# Fitting a minibinder to a basic groove on a 2'-5' RNA ligase

The site on this 2'-5' RNA ligase, from the Bacteroidota/Chlorobiota group, posed a mixed chemical problem. Lysines, arginines and histidines lay among hydrophobic side chains, so a binder had to cover the greasy patches without stranding polar groups away from water. Every structure and binding outcome described here was a computed prediction, and none was measured.

Target sequence: MEQHLYFIAIVPPPHIRDEVCLIKKELCENYGIKHALKSPAHITLQMPFRRSAGEETILIGALRHFAENMRPVPIVLDGFGSFPPGVIYIALKGHSRLIALRQELQKILSGPCGFSDTEMKHKFHPHMTVATRDIPEASYNELWEIFGKRTFQASFVARGITLLKHNGKYWEIFREFGPTQM

Starting minibinder, 66 residues: MDAFEAIIKYLDKLEDYDILYAEEDEGDDIYAYVVFEDKNGKEHRATYNKPVDKDPEDRLKIVFYF

Predicted structure:
């Protein structure tokens, strides 16, 4: 049975997506770091997983229902962090509501959607990646010296969640789910 | 064969690990990239790579960086 690759995330508003894209392009031009350009700016809630077309239908229904009753989650982006030596990311500040949201999402995923413990085995460390996997080893210390001191400050309110789907080359926004309009 | 699940299967042998970062890319030579934390709080990375032709045991498919 054919399966497709997905992940679930919060995607920021277009103006923040544009700001993050400029950082990714700067890294590409100056260091050849381009892999993070294969996805829009996002904060991952559920790491990548595979589902069939029938399972996709069930997942979409469950995510729609979950997001209809989702409380708004304030997101504050502040500065940079890293998972040395392969990842640089924009850091979040004060994310207790986001942790709670992710815990509630996991109940939906493990229940109606049948996600395994292995698929959800992720210590939640919310972040917004700007460089991943293709940071040249010789450049990492220089990059982190720069980015560890660099400022970035933005905020928004997350009112929904996004299902992203890999098209074989890059990640696309596949479905966006939000509150019910009654 | 799910590249991320393959890495997880090997990590399960380590006891007391946490995944901090995970991504997959079906269109790249590195199919999956994972950062995990061991029981001592130390961060490591692992990759799932495109198979190397002359390695029938696929020994270079999953690489751990300790």
């Amino acid at each position: 049975m054919e399966q497709h690759l997905y992940f679930i995330a919060i995607v920021p508003p277009p103006h923040i997506r544009d700001e993050v894209c400029l950082i990714k392009k700067e890294l590409c031009e100056n260091y050849g770091i381009k892999h993070a350009l294969k996805s829009p700016a996002h904060i991952t809630l559920q790491m990548p997983f595979r589902r069939s077309a029938g399972e996709e239908t069930i997942l979409i229904g469950a995510l729609r229902h979950f997001a209809e009753n989702m409380r708004p989650v304030p997101i504050v982006l502040d500065g940079f962090g890293s998972f040395p030596p392969g990842v640089i990311y924009i850091a979040l500040k004060g994310h207790s509501r986001l942790i709670a949201l992710r815990q509630e999402l996991q109940k939906i995923l493990s229940g109606p959607c049948g996600f395994s413990d292995t698929e959800m085995k992720h210590k939640f460390h919310p972040h917004m990646t700007v460089a991943t996997r293709d940071i040249p080893e010789a450049s990492y210390n220089e990059l982190w010296e720069i980015f560890g001191k660099r400022t970035f400050q933005a905020s928004f309110v997350a009112r929904g969640i996004t299902l992203l789907k890999h098209n074989g080359k890059y990640w696309e926004i596949f479905r966006e789910f939000g509150p019910t309009q009654m | 064969m799910d590249a991320f699940e393959a890495i997880i299967k090997y990590l399960d042998k380590l006891e007391d690990y946490d995944i901090l970062y995970a991504e997959e890319d079906e269109g790249d030579d590195i199919y999956a990239y994972v950062v995990f934390e061991d029981k001592n709080g130390k961060e490591h990375r692992a990759t799932y790579n495109k198979p190397v032709d002359k390695d029938p045991e696929d020994r270079l498919k999953i690489v751990f960086y300790f």

The binder laid its first strand, residues 18 to 25, along the site, with its first helix and nearby loops and strands alongside. Each swap was made in the binder, on the best design so far.

## 1. E24W

What E24W did to predicted binding was weaken it greatly. The binder's Glu24, in the first strand, had rested against target Leu5 and Pro48, paired with Arg50 and made a backbone hydrogen bond to Trp171. Tryptophan touched the first three but made neither polar interaction, and its bulk was probably a poor substitute. The swap was dropped.

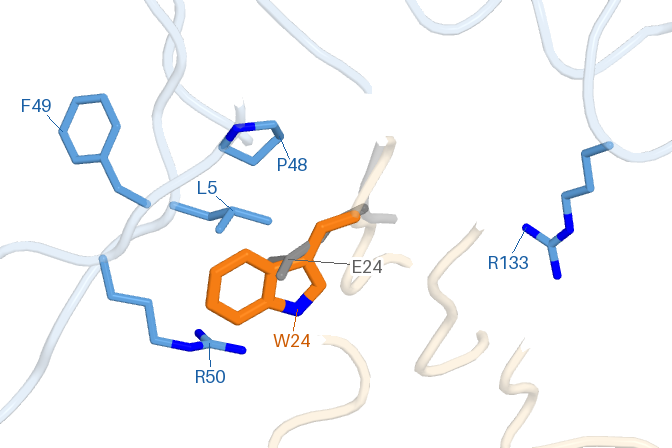
E24W, with the old side chain in gray, the new one in orange, and target residues including Leu5, Pro48 and Arg50 in blue. Each close-up shows one of several predicted models, with close polar atoms joined by dashes; the text goes by what most predictions agree on, which may be fewer bonds.

## 2. Y21H

Placed in the starting design, Y21H seemed favorable to modelled binding. Both rings at this first-strand position lay against target Phe83, Val87 and His127, but histidine hydrogen-bonded to His127 where tyrosine had reached Thr132. Binder Asp12 also gained a salt bridge to target Lys121. The smaller ring may have suited this partly polar pocket better, and Y21H was carried forward.

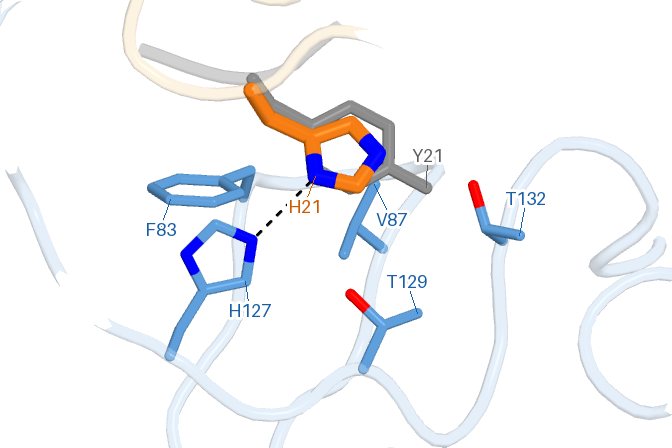
Y21H among target Phe83, Val87, His127 and Thr132.

## 3. E24V

Should E24V be made, the prediction ran, recognition of the target would deteriorate. Valine kept the contacts with target Leu5, Pro48 and Trp171 but could not pair with Arg50. Next door, binder Glu23 lost its hold on target Arg133. Hydrophobic contact apparently could not replace the charge, so Glu24 stayed.

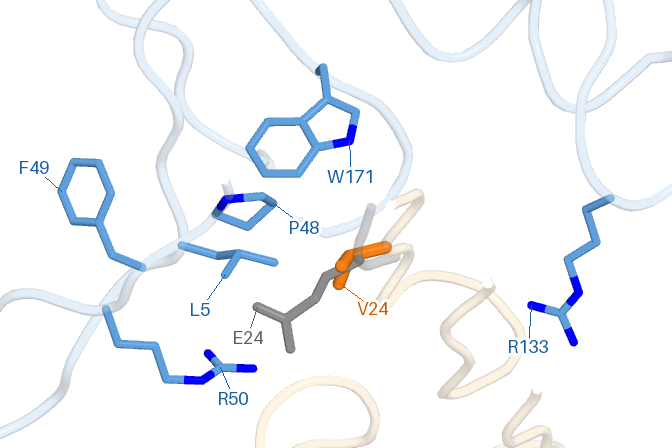
E24V beside target Leu5, Pro48, Arg50 and Trp171.

## 4. D18L

Following D18L, the complex showed severely impaired binding in the model. At the start of the binder's first strand, aspartate and leucine both lay against target Lys123, but only aspartate complemented its charge, which may explain the loss. Elsewhere, binder Asp12 lost its bridge to target Lys121, and contacts around target Arg133 rearranged. The variant was set aside.

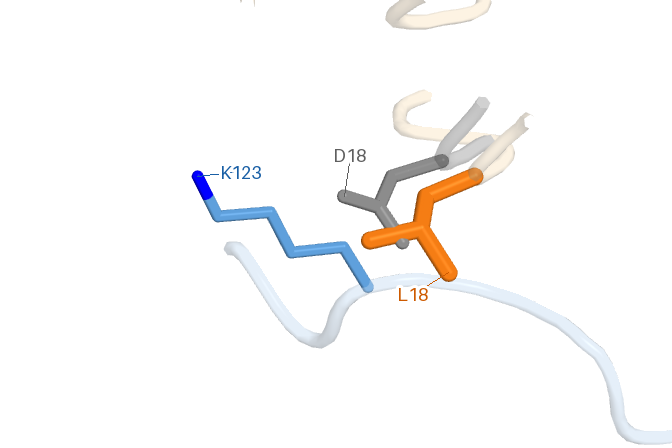
D18L next to target Lys123.

## 5. H44W

For H44W, computed binding was lower. Neither residue at this third-strand position made lasting contact with the target, so the effect was presumably indirect. Binder Ile19 lost its backbone hydrogen bond to target Lys123 while binder Asp18 picked up target His125, suggesting a shift of the first strand. His44 was retained.

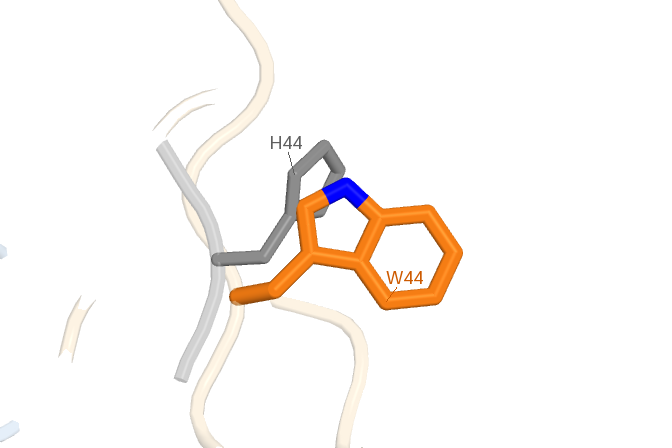
H44W, with no target residue near enough to draw.

## 6. L20A

Predicted binding under L20A was badly impaired. From the first strand, the binder's Leu20 had spanned target Phe83 and His125, whereas alanine reached only Phe83. A lone methyl group probably left this aromatic patch poorly covered, and leucine was kept.

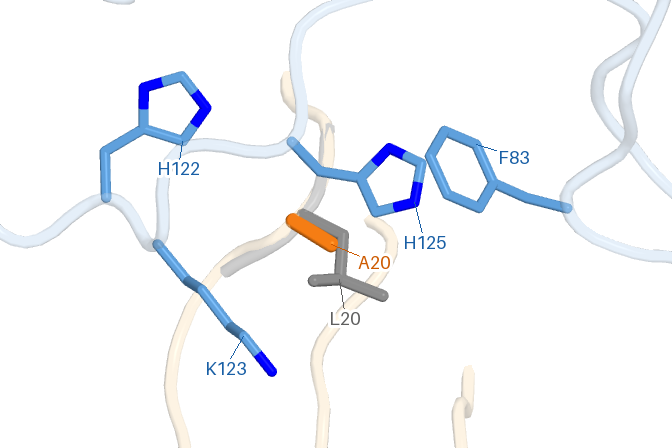
L20A near target Phe83 and His125.

## 7. F4I

What F4I did was strengthen predicted binding. In the best design so far, Phe4 on the binder's first helix touched target Pro48, while isoleucine engaged both Met47 and Pro48. Binder Glu5 also gained contact with target Thr118, and binder Glu26 with target His166. The compact, branched side chain may have seated the helix better on this nonpolar patch. F4I was carried forward alongside Y21H.

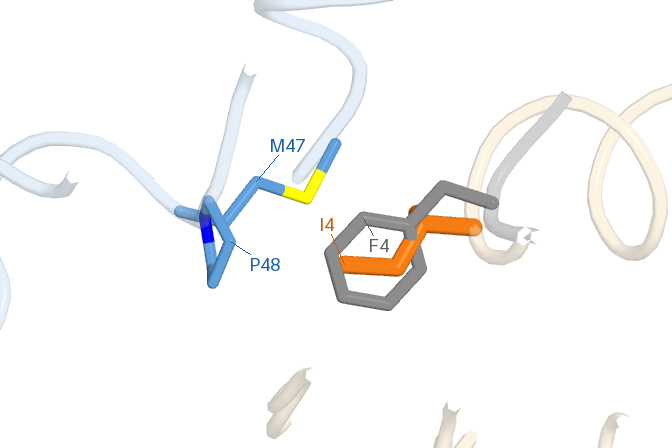
F4I beside target Met47 and Pro48.

## 8. E23W

In the best design so far, E23W appeared strongly unfavorable to computed binding. The binder's first-strand Glu23 had hydrogen-bonded to target Thr132 and formed a salt bridge with Arg133. Tryptophan merely leaned on target His35 and Arg133, and binder Asp25 lost its hydrogen bond to that histidine. New packing elsewhere apparently could not repay these polar losses, and the swap was discarded.

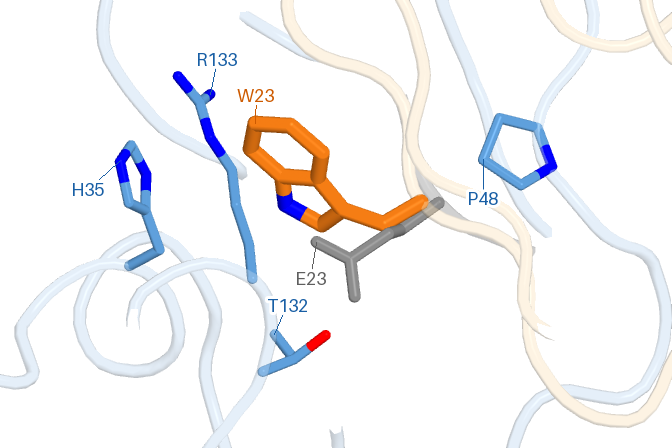
E23W among target His35, Thr132 and Arg133.

## 9. D29L

Were D29L made, recognition was expected to deteriorate. This binder loop position had no persistent target contact with either residue, and the only change was a new hydrogen bond from binder Glu23 to target His35. The contacts did not explain the result. Asp29 stayed.

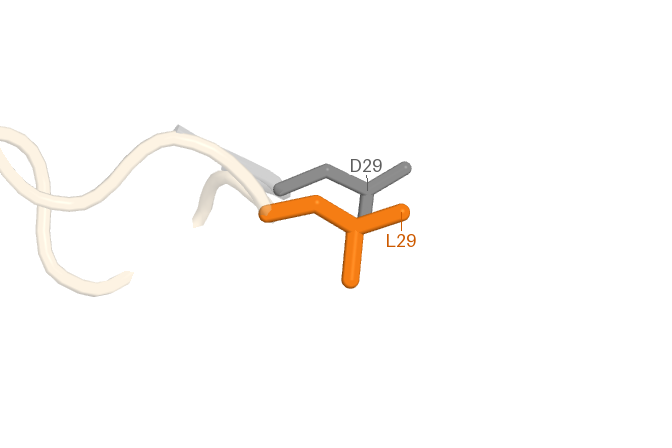
D29L, with no target residue within drawing distance.

## 10. I19E

Following I19E, the complex showed far poorer predicted binding. The binder's Ile19 had nestled against target Lys121 and His122, its backbone hydrogen-bonded to that of Lys123. The variant could not be placed reliably, so its contacts were unknown. An acid might look attractive near lysines, but this strand position probably needed nonpolar packing. Isoleucine was retained.

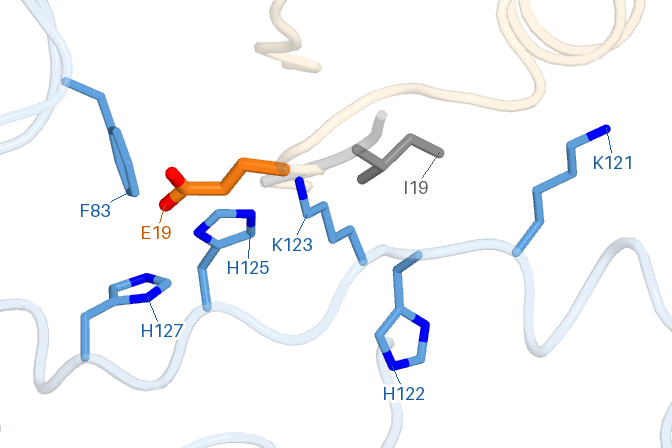
I19E, laid onto the earlier design's pose, near target Lys121, His122 and Lys123.

## 11. D16E

For D16E, modelled binding held about steady. Neither acid in this binder loop engaged the target consistently, so an extra methylene plausibly mattered little. Gains elsewhere, including a salt bridge from binder Glu37 to target Lys123, came with lost packing between binder Ile8 and target Lys121. The swap was not adopted.

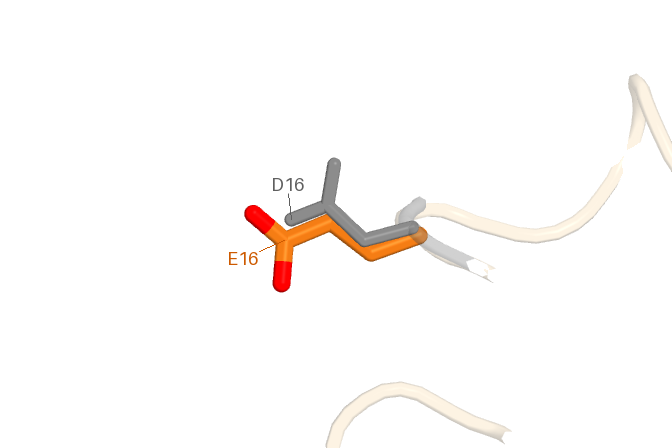
D16E, with no target residue close enough to show.

## 12. D2I

Predicted binding under D2I was essentially preserved. Near the binder's N terminus, isoleucine replaced a salt bridge to target Arg50 with packing against the same residue. Binder Glu24 also lost its bridge to that arginine, while binder Glu37 gained one to target Lys123. The changes may have balanced out, and the design kept Asp2.

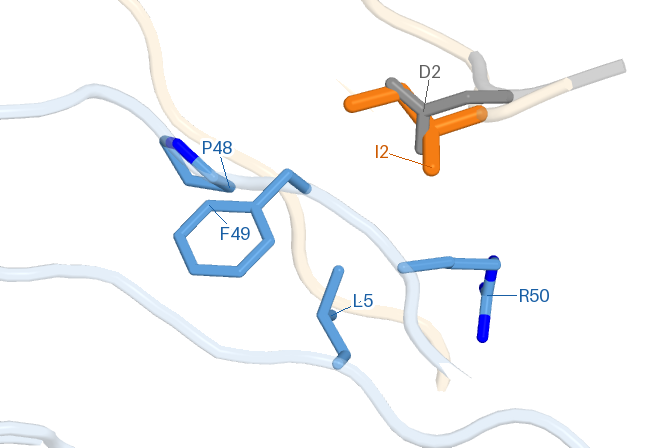
D2I near target Leu5, Pro48 and Arg50.

## 13. R45F

The effect of R45F was to weaken computed binding. From the third strand, the binder's Arg45 had lain against target Pro85, but phenylalanine found no stable partner. Although binder Tyr65 picked up that proline, the long, flexible arginine seemed to suit this edge better than a rigid ring did, and it stayed.

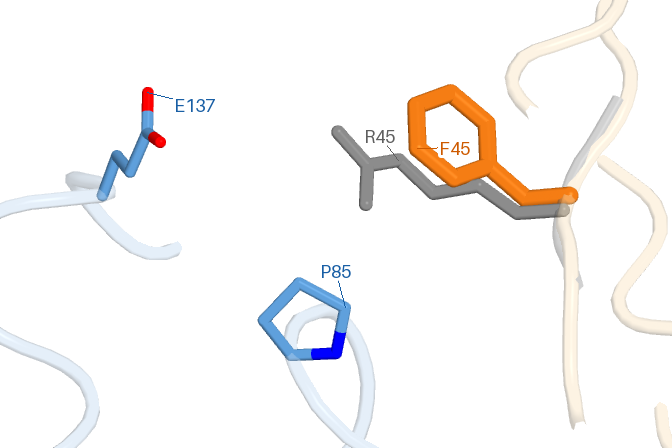
R45F with target Pro85 and Glu137.

## 14. Y33D

Y33D seemed highly unfavorable to predicted binding. On the second strand, the binder's Tyr33 had lain against target Arg133, and aspartate formed a salt bridge with it instead. Binder Glu23 also stopped packing against that arginine, and binder Arg45 left target Pro85. With acids already around it, Arg133 probably gained more from an aromatic surface than from another charge. The swap was dropped.

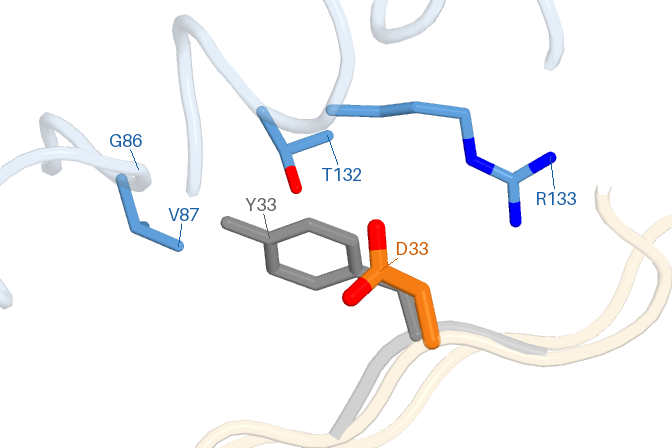
Y33D near target Val87, Thr132 and Arg133.

## 15. A22L

With A22L made, recognition was predicted to deteriorate. Both side chains touched target Met47 from the middle of the first strand. With leucine, however, target Lys123 lost its backbone hydrogen bond to binder Ile19 and its salt bridge to binder Asp18. The extra bulk may have nudged the strand out of place, so alanine remained.

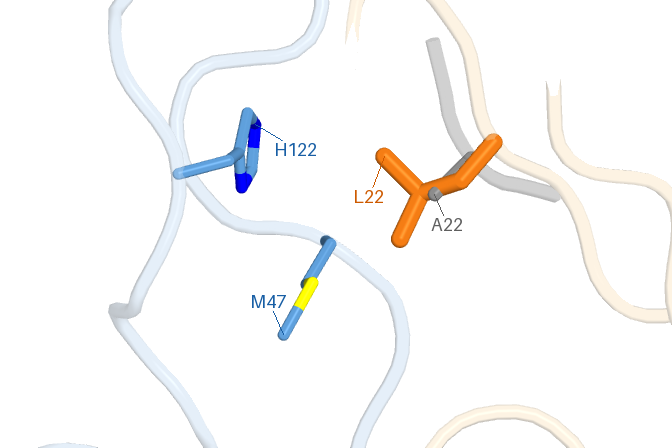
A22L beside target Met47 and His122.

## 16. L20E

Following L20E, the modelled complex showed impaired binding. Glutamate still touched target Phe83 and added a salt bridge to Lys123 but, like alanine, lost His125. Binder Glu23 also let go of target Arg133. Length and charge perhaps made the penalty milder than alanine's, but Leu20 was kept.

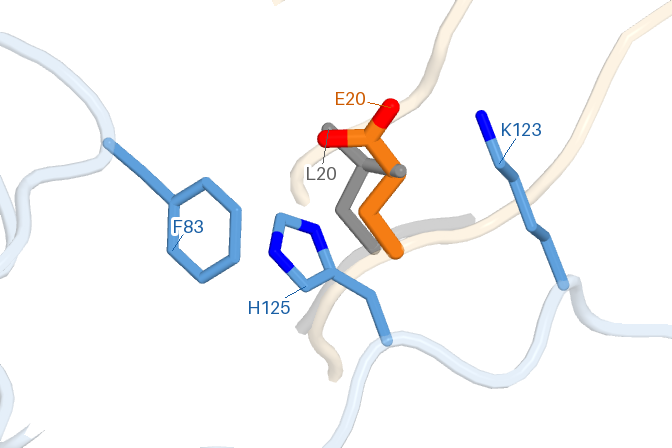
L20E among target Phe83, Lys123 and His125.

## 17. D28E

For D28E, predicted binding was lower. The longer acid in this binder loop switched from target Arg133 to Lys38, while binder Asp25 made the opposite switch. Packing by binder Ile8 and Glu23 was also reduced. Since charge was conserved, the geometry of the pairings probably mattered. Asp28 stayed.

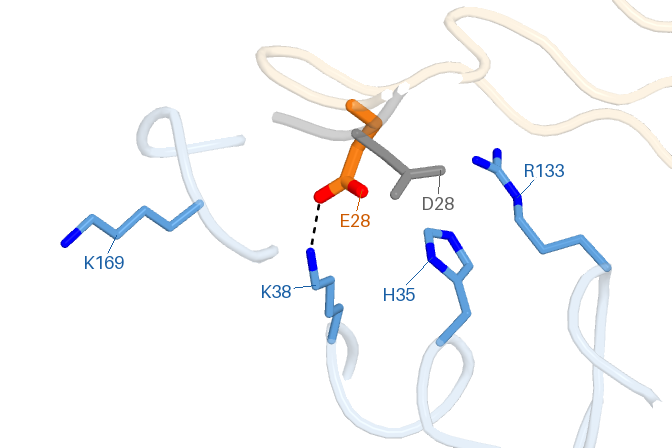
D28E with target His35, Lys38 and Arg133.

## 18. E24I

Computed binding under E24I was impaired. Like valine, isoleucine kept contact with target Leu5 and Pro48 but gave up the salt bridge to Arg50. Binder Tyr31 gained a hydrogen bond to that arginine, while binder Asp25 lost one to target His166. Again a nonpolar residue seemed an inadequate replacement, and Glu24 remained.

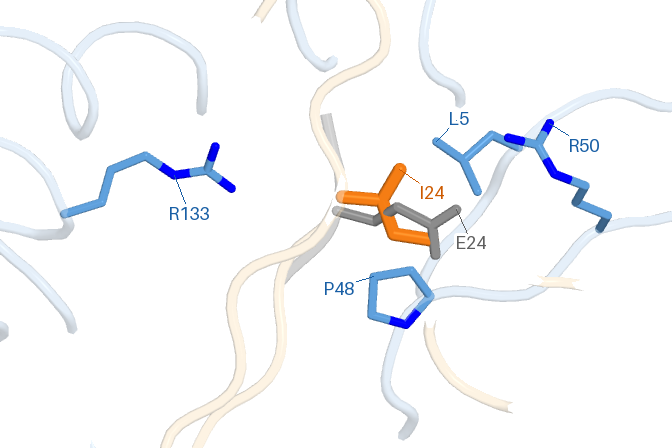
E24I beside target Leu5, Pro48 and Arg50.

## The final design and what the target wanted

The best design overall was Y21H/F4I, with a confidently modelled interface and far better predicted binding than the start.

Final sequence: MDAIEAIIKYLDKLEDYDILHAEEDEGDDIYAYVVFEDKNGKEHRATYNKPVDKDPEDRLKIVFYF

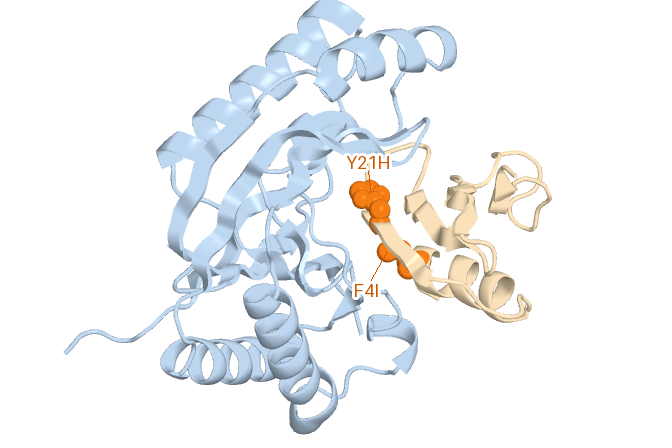
The final complex, with the target in pale blue, the binder in pale orange and the Y21H/F4I side chains as orange spheres.

The predictions favored an interface carried by the binder's first strand, with closely fitted packing through its middle. Ile19 lay against target Lys121 and His122, Leu20 covered target Phe83 and His125, and a small Ala22 faced target Met47. Histidine was preferred to tyrosine at binder position 21, beside target His127, and isoleucine to phenylalanine at helix position 4, over target Met47 and Pro48.

On either side, the models favored acids: binder Asp18 by target Lys123, Glu23 by target Thr132 and Arg133, and Glu24 by target Arg50. Glu24 outperformed every replacement tried, although its salt bridge vanished without penalty in D2I and so may not be the whole reason. Binder Asp25 engaged target His35, Lys38 and His166 but was never varied. Beyond the strand, the preferred binder residues were the short Asp28 and aromatic Tyr33 at target Arg133, and Arg45 at target Pro85.

The predictions argued against making the binder's first-strand acids hydrophobic, putting acids at packing positions 19, 20 or 33, trimming Leu20 or enlarging Ala22. Even away from the target, at binder positions 29 and 44, they favored the original polar residues over greasier ones.